An arginine sits near the start of this minor capsid protein from Bacillales, offering both a positive charge and backbone hydrogen bonds to a partner. It belongs to an N-terminal loop that leads toward a patch of leucines, histidines and a phenylalanine.

The target sequence: MSRLKPIPKKLLIHTVKYEEYLGSSRNGDIYADEITVNHVLIHPSFQVKRTIMGDDRQIKAVIFIDHKHSKPFAEMKPKSKVHFKGKDWIVNACAPIYAFSTTPHHYEVELI

The starting binder, 74 residues long: QELLEVILNLGENYRDGKISPRLVEALMEVIKEGRDFTPSEVRYIFKWMAIRLSYNPDMSEEEIKKEMKSLVED

Structure prediction before any mutation:
């Protein structure tokens, strides 16, 4: 069993809005209704990598979603939209961090 | 040992040179207290305490060590 305690709640100071990517159509991309994700941390990143947009871009931020404190606790899908402080981002990838457990300890979500 | 090398490498690679030495020293004291930590636990502690201290630079060394211990179960 993992001995890692949850990400400290005092660091999970952000609330974001999330629209899950459902697919594309001839009239553009289709998104689910917007939901609110509470008690996360959005933290800046300077990493550059090849993204789902097919080019090299800076990963602008990472969202940390904690199994105990974040509500809801769910992964974010690639191509989905995240809204925070009047800015919009696209989800590049979502990595589950298991910490030697069968269920994720937290998610690390890359935003471009 | 391996943990010492991990801690020193984490400190050298951390961008904020004002908080990195404090984290390295505190974490070395924590592992010397005889607890059996893994490298991944040490990296987890350093990462989150670096973030914690960046938002709260006035934390005392005793508060830092206490919170480091609290990130991992006994």
């Amino acid at each position: 069993m993992s001995r890692l305690k949850p990400i400290p709640k005092k660091l999970l100071i952000h609330t974001v809005k999330y629209e899950e990517y459902l697919g594309s159509s001839r009239n553009g991309d289709i998104y689910a209704d917007e939901i609110t994700v509470n008690h996360v941390l959005i933290h800046p990143s300077f990493q550059v990598k090849r993204t789902i947009m097919g080019d090299d871009r800076q990963i602008k931020a990472v969202i940390f979603i904690d199994h105990k404190h974040s509500k809801p606790f769910a992964e974010m899908k690639p191509k989905s939209k995240v809204h925070f402080k009047g800015k919009d981002w696209i989800v590049n990838a979502c990595a589950p961090i298991y910490a030697f457990s069968t269920t994720p300890h937290h998610y690390e979500v890359e935003l471009i | 040992q391996e943990l010492l090398e991990v801690i020193l490498n984490l400190g050298e690679n951390y961008r904020d040179g004002k908080i990195s030495p404090r984290l390295v020293e505190a974490l070395m004291e924590v592992i010397k207290e005889g607890r059996d930590f893994t490298p991944s636990e040490v990296r987890y502690i350093f990462k989150w305490m670096a973030i914690r201290l960046s938002y709260n630079p006035d934390m005392s060394e005793e508060e830092i060590k206490k919170e480091m211990k609290s990130l991992v179960e006994d």

The binder laid its third helix across that patch, while its fourth helix and tail met the loop around target R3. All structures and outcomes here were computed, with each effect drawn from a comparison of predicted interfaces, and none was measured. Each design was compared with its parent sequence, the best found up to that point.

## Design 1: F37K, K47R, V72A, E73D

Binder F37 had no steady contact, while K47 lay against target F64 and paired with E108. In the tail, V72 touched target R3, and E73 hydrogen-bonded to its backbone. Model output for these edits showed impaired binding. R47 kept the lysine's contacts, but A72 and D73 let go of the target, so a loosened tail may have been the cost.

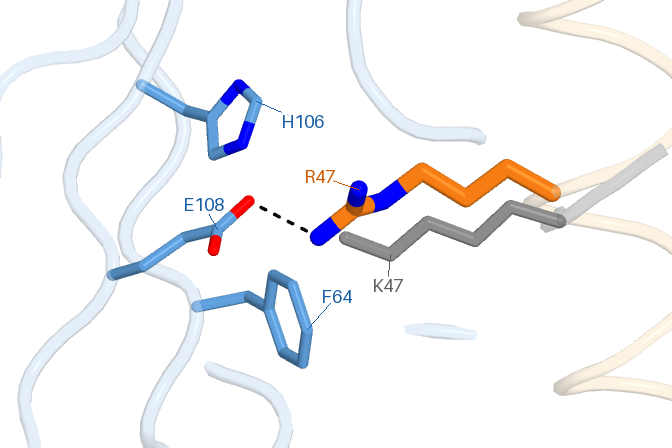
K47R beside target F64, H106 and E108, with the old side chain gray, the new one orange and target residues blue. Here and below, any dashes link polar atoms that lie close in one sampled model; the text follows the consensus of the predictions, so the two can differ.

## Design 2: Y44W

Y44, on helix 3, rested against target L4 and H105 and hydrogen-bonded to the backbone of K5 and I7. Y44W was worth a look because it severely impaired predicted binding. The binder could no longer be placed reliably. Tryptophan is larger and lacks the hydroxyl, so it probably could not reproduce tyrosine's fit.

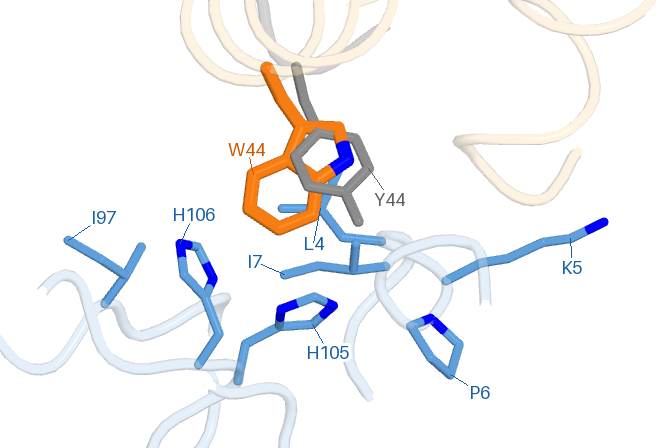
Y44W near target L4, K5, I7 and H105.

## Design 3: I51L, E73L

On helix 3, I51 touched target H43, while E73 lay along R3 and K5. When both became leucine, predicted binding declined sharply, with no dependable binding arrangement. Removing an acid beside two basic residues could have hurt, as could reshaping position 51.

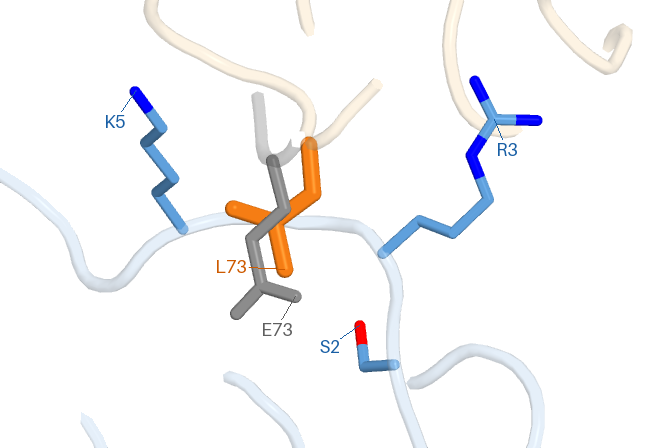
E73L near target S2, R3 and K5.

## Design 4: E67L, E73Q

E67, on helix 4, formed a salt bridge with target K10, and E73 held the loop at R3. The pair was a large loss for predicted binding, and the binder's placement became uncertain. Both edits removed negative charge facing a basic loop, a plausible shared cause.

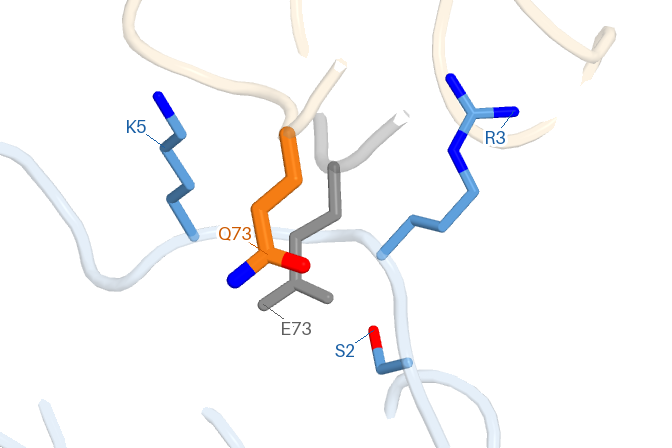
E73Q near target S2, R3 and K5.

## Design 5: F37Y, K47M, W48F, E73D

W48, on helix 3, covered target I7, L11, L41 and F64. Binder K47 paired with target E108, E73 held R3, and F37 had no regular partner. The thing to know about this set was that it weakened the predicted interaction. F48 kept the hydrophobic contacts, Y37 grazed target R3, and D73 gained a salt bridge to K5. M47 could not pair with target E108, which may have outweighed that gain.

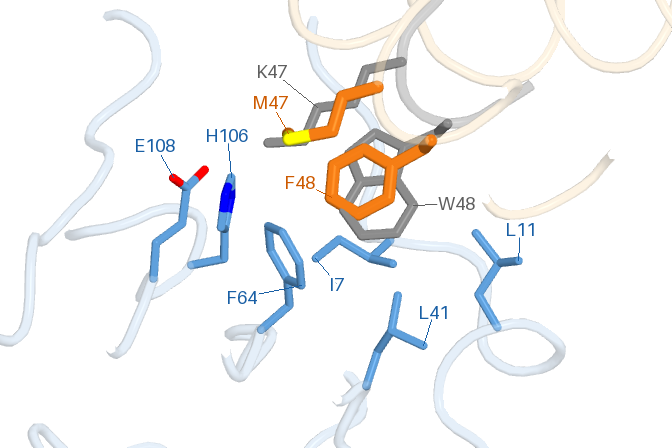
W48F and K47M near target I7, L11, L41, F64 and E108.

## Design 6: V72Q

V72 leaned on target R3 from the binder's tail. Model output for V72Q showed greatly impaired binding, with no trustworthy placement. A compact nonpolar side chain may help seat the tail in a way that a longer, polar one cannot.

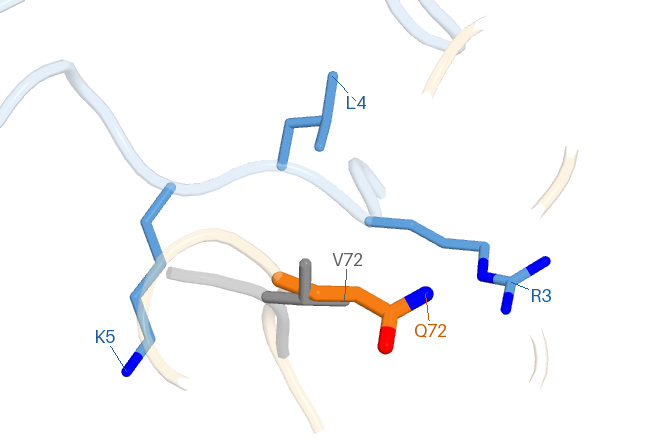
V72Q near target R3, L4 and K5.

## Design 7: W48M, E73D

W48 spanned the target's hydrophobic patch, and E73 lay along R3 and K5. This pair was worth a look because it improved predicted binding, and it became the parent sequence.

M48 touched only target I7 and F64, but binder Y44 now reached target H106. D73 kept the backbone bond to target R3 and added a salt bridge with K5. Flexible methionine may have let the helix settle while the shorter acid met the lysine. E73D had also appeared in two losing designs, so it was no guarantee of improvement.

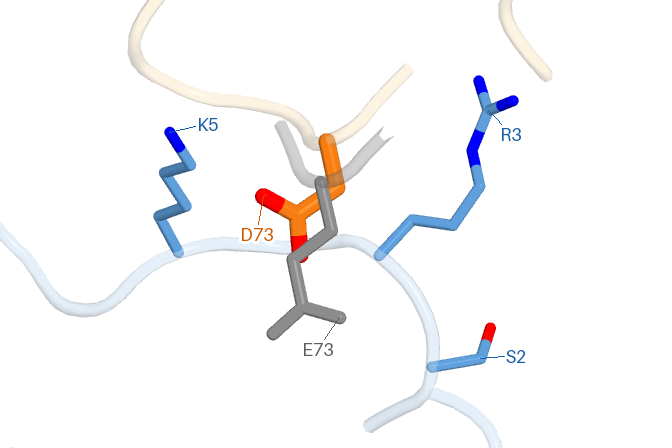
E73D near target S2, R3 and K5.

## Design 8: R15Y, I51Y

In the new parent sequence, binder loop residue R15 touched target F46, and I51 sat against L41, H43 and F64. When both became tyrosine, predicted binding fell steeply. Y15 only brushed target F46, Y51 traded F64 for L11, and D73 lost its salt bridge. The bulky ring at 51 may have shifted the binder.

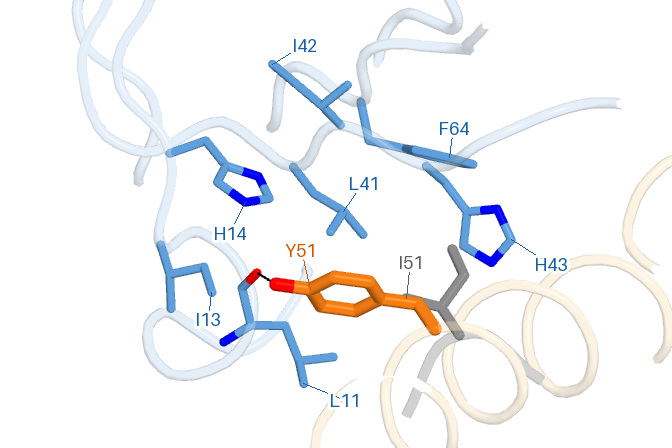
I51Y near target L11, L41, H43 and F64.

## Design 9: Y55M

Y55, on helix 3, only skimmed target L41, I42 and H43. Y55M was a gain for predicted binding and was carried forward. M55 made light contact with target L11 and I13 instead. A flexible nonpolar chain may suit that aliphatic edge, though such faint contacts explain little.

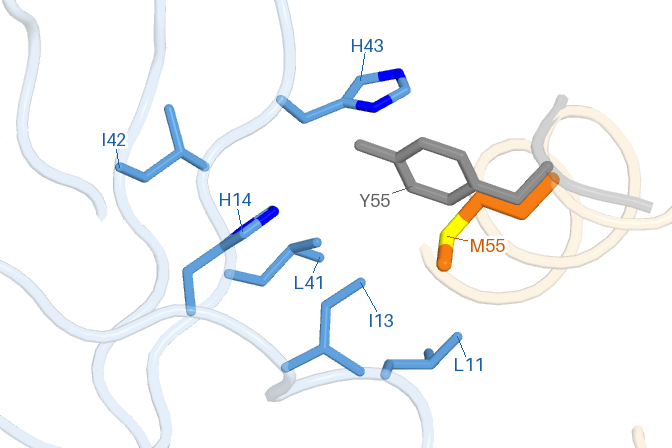
Y55M near target L11, I13, L41 and H43.

## Design 10: R15D, M48N

Binder R15 rested on target F46, and M48 on I7 and F64. The thing to know about these edits was that they greatly weakened the predicted interaction, leaving the binder's position unresolved. Asparagine is short and polar, probably a poor match for this greasy patch, although the charge reversal at 15 may have contributed.

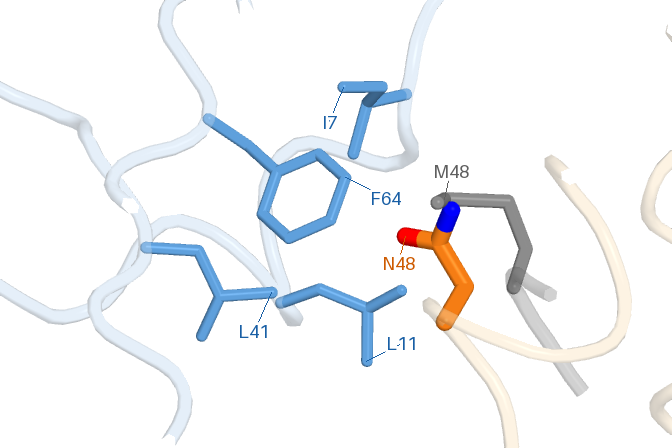
M48N near target I7, L11, L41 and F64.

## Design 11: M48I, V72W

M48 bridged target I7 and F64, while V72 touched R3. Model output for the pair showed strongly impaired binding. I48 no longer reached target F64, W72 moved to L4, and binder Y44 lost its hydrogen bond to target I7. Either the shorter, branched isoleucine or the bulkier tail could have disturbed the fit.

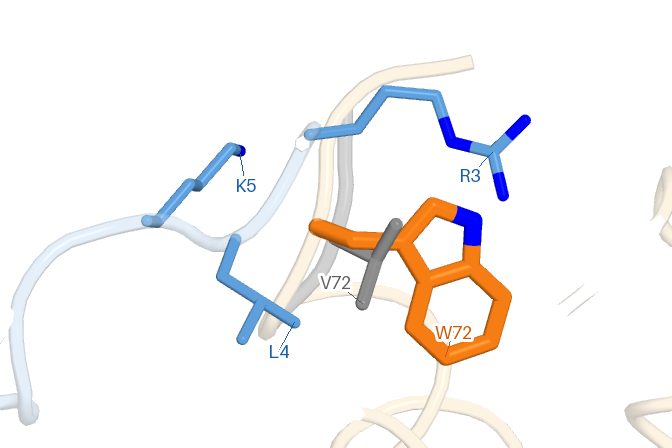
V72W near target R3, L4 and K5.

## Design 12: R15W, E41S

Binder R15 touched target F46, and E41, on helix 3, paired with target R3 and lay against L4. These edits were worth a look because they impaired predicted binding. W15 kept its contact, but S41 gave up the salt bridge, and binder K47 slipped off target F64. Losing an acid near the basic loop may have mattered.

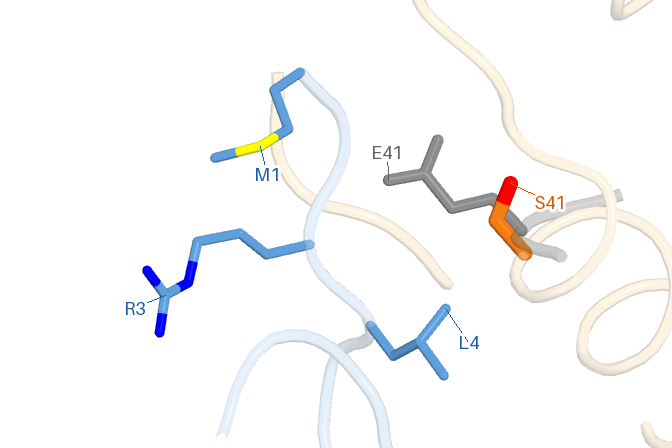
E41S near target M1, R3 and L4.

## Design 13: R15V, Y44F, K47I, V72Q

Binder Y44 hydrogen-bonded to the target loop, K47 paired with target E108, and R15 and V72 touched target F46 and R3, respectively. When all four edits entered the parent sequence, predicted binding declined heavily.

F44 kept the ring contacts but lost the hydrogen bonds, I47 lost the salt bridge, and V15 and Q72 kept only glancing contact. Those polar links probably mattered, but V72Q had already been very costly alone.

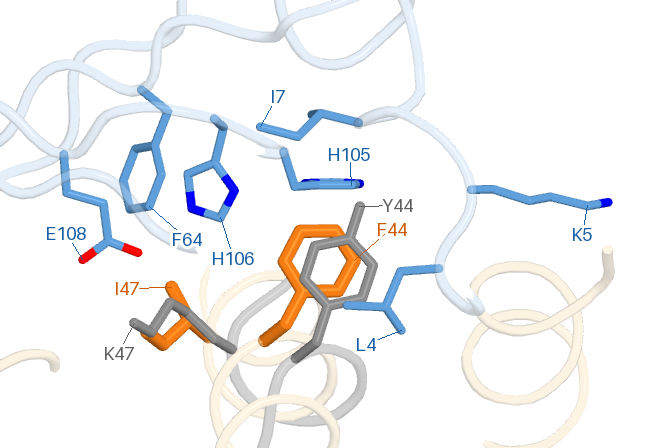
Y44F and K47I near target K5, I7, F64, H105 and E108.

## Design 14: D36E, L71W

Binder loop residue D36 made a backbone hydrogen bond to target R3. On helix 4, L71 bonded to the backbone of target K5 and touched P8. The pair was a major loss for predicted binding. Both new residues kept those contacts, but binder Y44 lost its bond to target I7 and R52 left L11. The added bulk may have nudged helix 3 out of place.

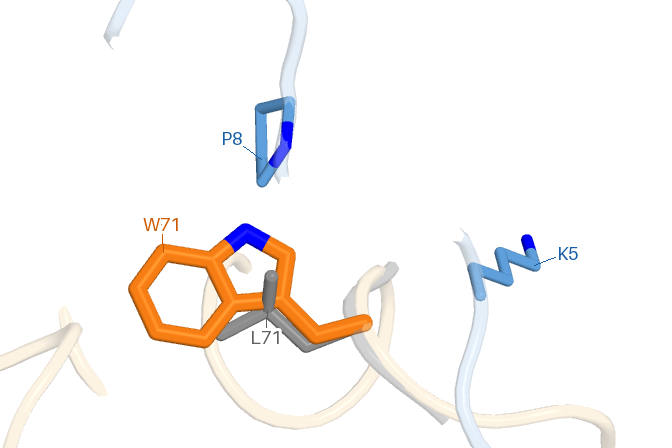
L71W near target K5 and P8.

## Design 15: E41D, R52T, S54E, N56E

Binder E41 paired with target R3, while R52 touched L11 but sat close to the like-charged K10. Binder S54 grazed target H43, and N56 had no lasting contact. The thing to know about this set was that it strengthened the predicted interaction, making it the parent sequence.

E54 hydrogen-bonded to target H43, T52 and E56 sat lightly by K10, and binder M48 and M55 closed onto target L11. D41 gave up the bridge to target R3, so that link was apparently dispensable here. Less repulsion and the new hydrogen bond plausibly helped, though no edit was isolated.

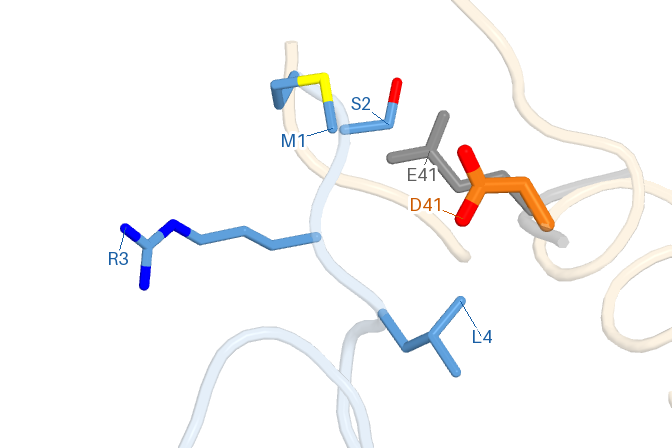
E41D near target M1, S2, R3 and L4.

## Design 16: E25R, P39L

Neither E25, on helix 2, nor P39, on helix 3, touched the target consistently. Model output for the pair showed impaired binding. The replacements stayed out of contact too, while binder V72 lost its contact with target S2. The contacts offer no clear explanation.

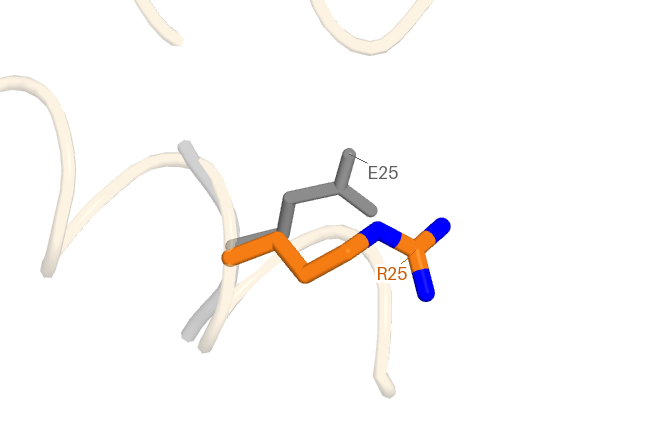
E25R, with no target residue close enough to draw.

## Design 17: G11P, M68A

Binder G11, on helix 1, and M68, on helix 4, also lacked stable target contacts. The pair was worth a look because it badly impaired predicted binding. Neither new residue engaged the target, and binder V72 again left target S2. Proline can disrupt a helix and alanine can leave a cavity, so the cause may lie in the binder's own fold.

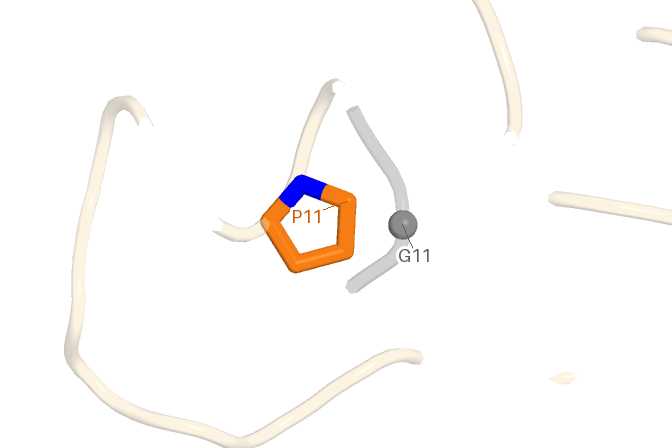
G11P with the old binder laid onto the new pose, and no target residue near enough to draw.

## Design 18: D41R, E54L

Binder D41 brushed target S2 and L4, and E54 hydrogen-bonded to H43. When these edits were introduced, predicted binding dropped sharply. R41 gained a bond to the backbone of target S2 and contact with L4 and F100, while L54 lost the bond to H43. That loss, or added positive charge near the basic loop, may have outweighed the new contacts.

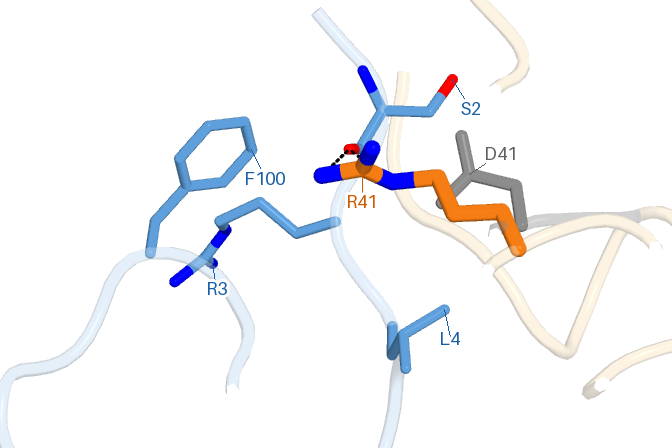
D41R near target S2, R3, L4 and F100.

## Design 19: M48F, I51L, V72L, D73E

Binder M48 and I51 covered the hydrophobic patch, V72 touched target S2, and D73 held R3 and K5. The set was a large loss for predicted binding, with no reliable placement. Each edit kept its chemical class, suggesting that shape and reach matter too.

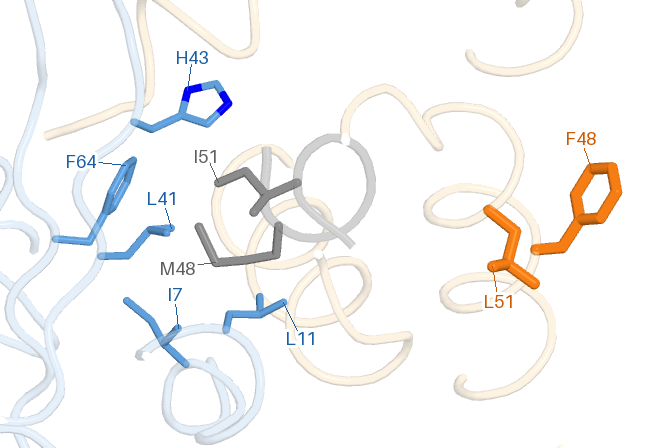
M48F and I51L near target I7, L11, L41, H43 and F64, with the variant laid onto the earlier design's pose.

## What the target wants

Design 15 was the best overall, with a confidently modelled interface and predicted binding far better than at the start. It carried E41D, W48M, R52T, S54E, Y55M, N56E and E73D.

Its sequence: QELLEVILNLGENYRDGKISPRLVEALMEVIKEGRDFTPSDVRYIFKMMAITLEMEPDMSEEEIKKEMKSLVDD

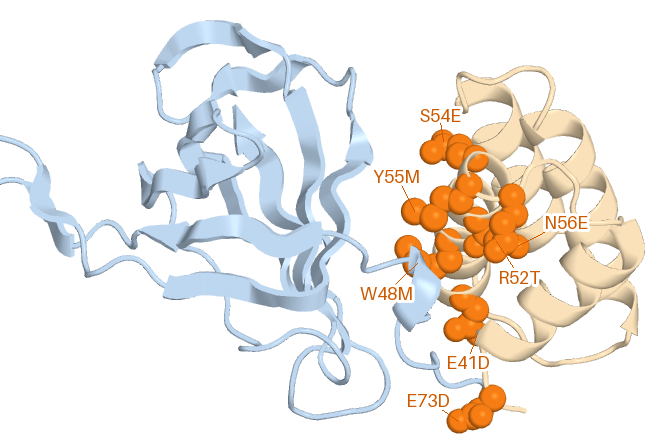
The final complex, with the target pale blue, the binder pale orange and side chains that differ from the start as orange spheres.

The predictions favor tyrosine at binder position 44, with its ring against target L4, I7, H105 and H106 and its hydroxyl available to the loop's backbone. They favor methionine at 48 and 55 and isoleucine at 51, covering the patch around target L11 and F64. Around it, the preferred design placed K47 by target E108, E54 by H43, E67 by K10 and D73 by K5. Binder L71 and D73 held the target loop backbone to backbone, with a compact valine between them.

The predictions argue against tryptophan at 44 and glutamine at 72. With less certainty, since these edits came in groups, they also disfavor bulky residues at 51, 71 and 72, a polar residue at 48, losing the lysine at 47, and removing acids or adding positive charge opposite the target's basic loop.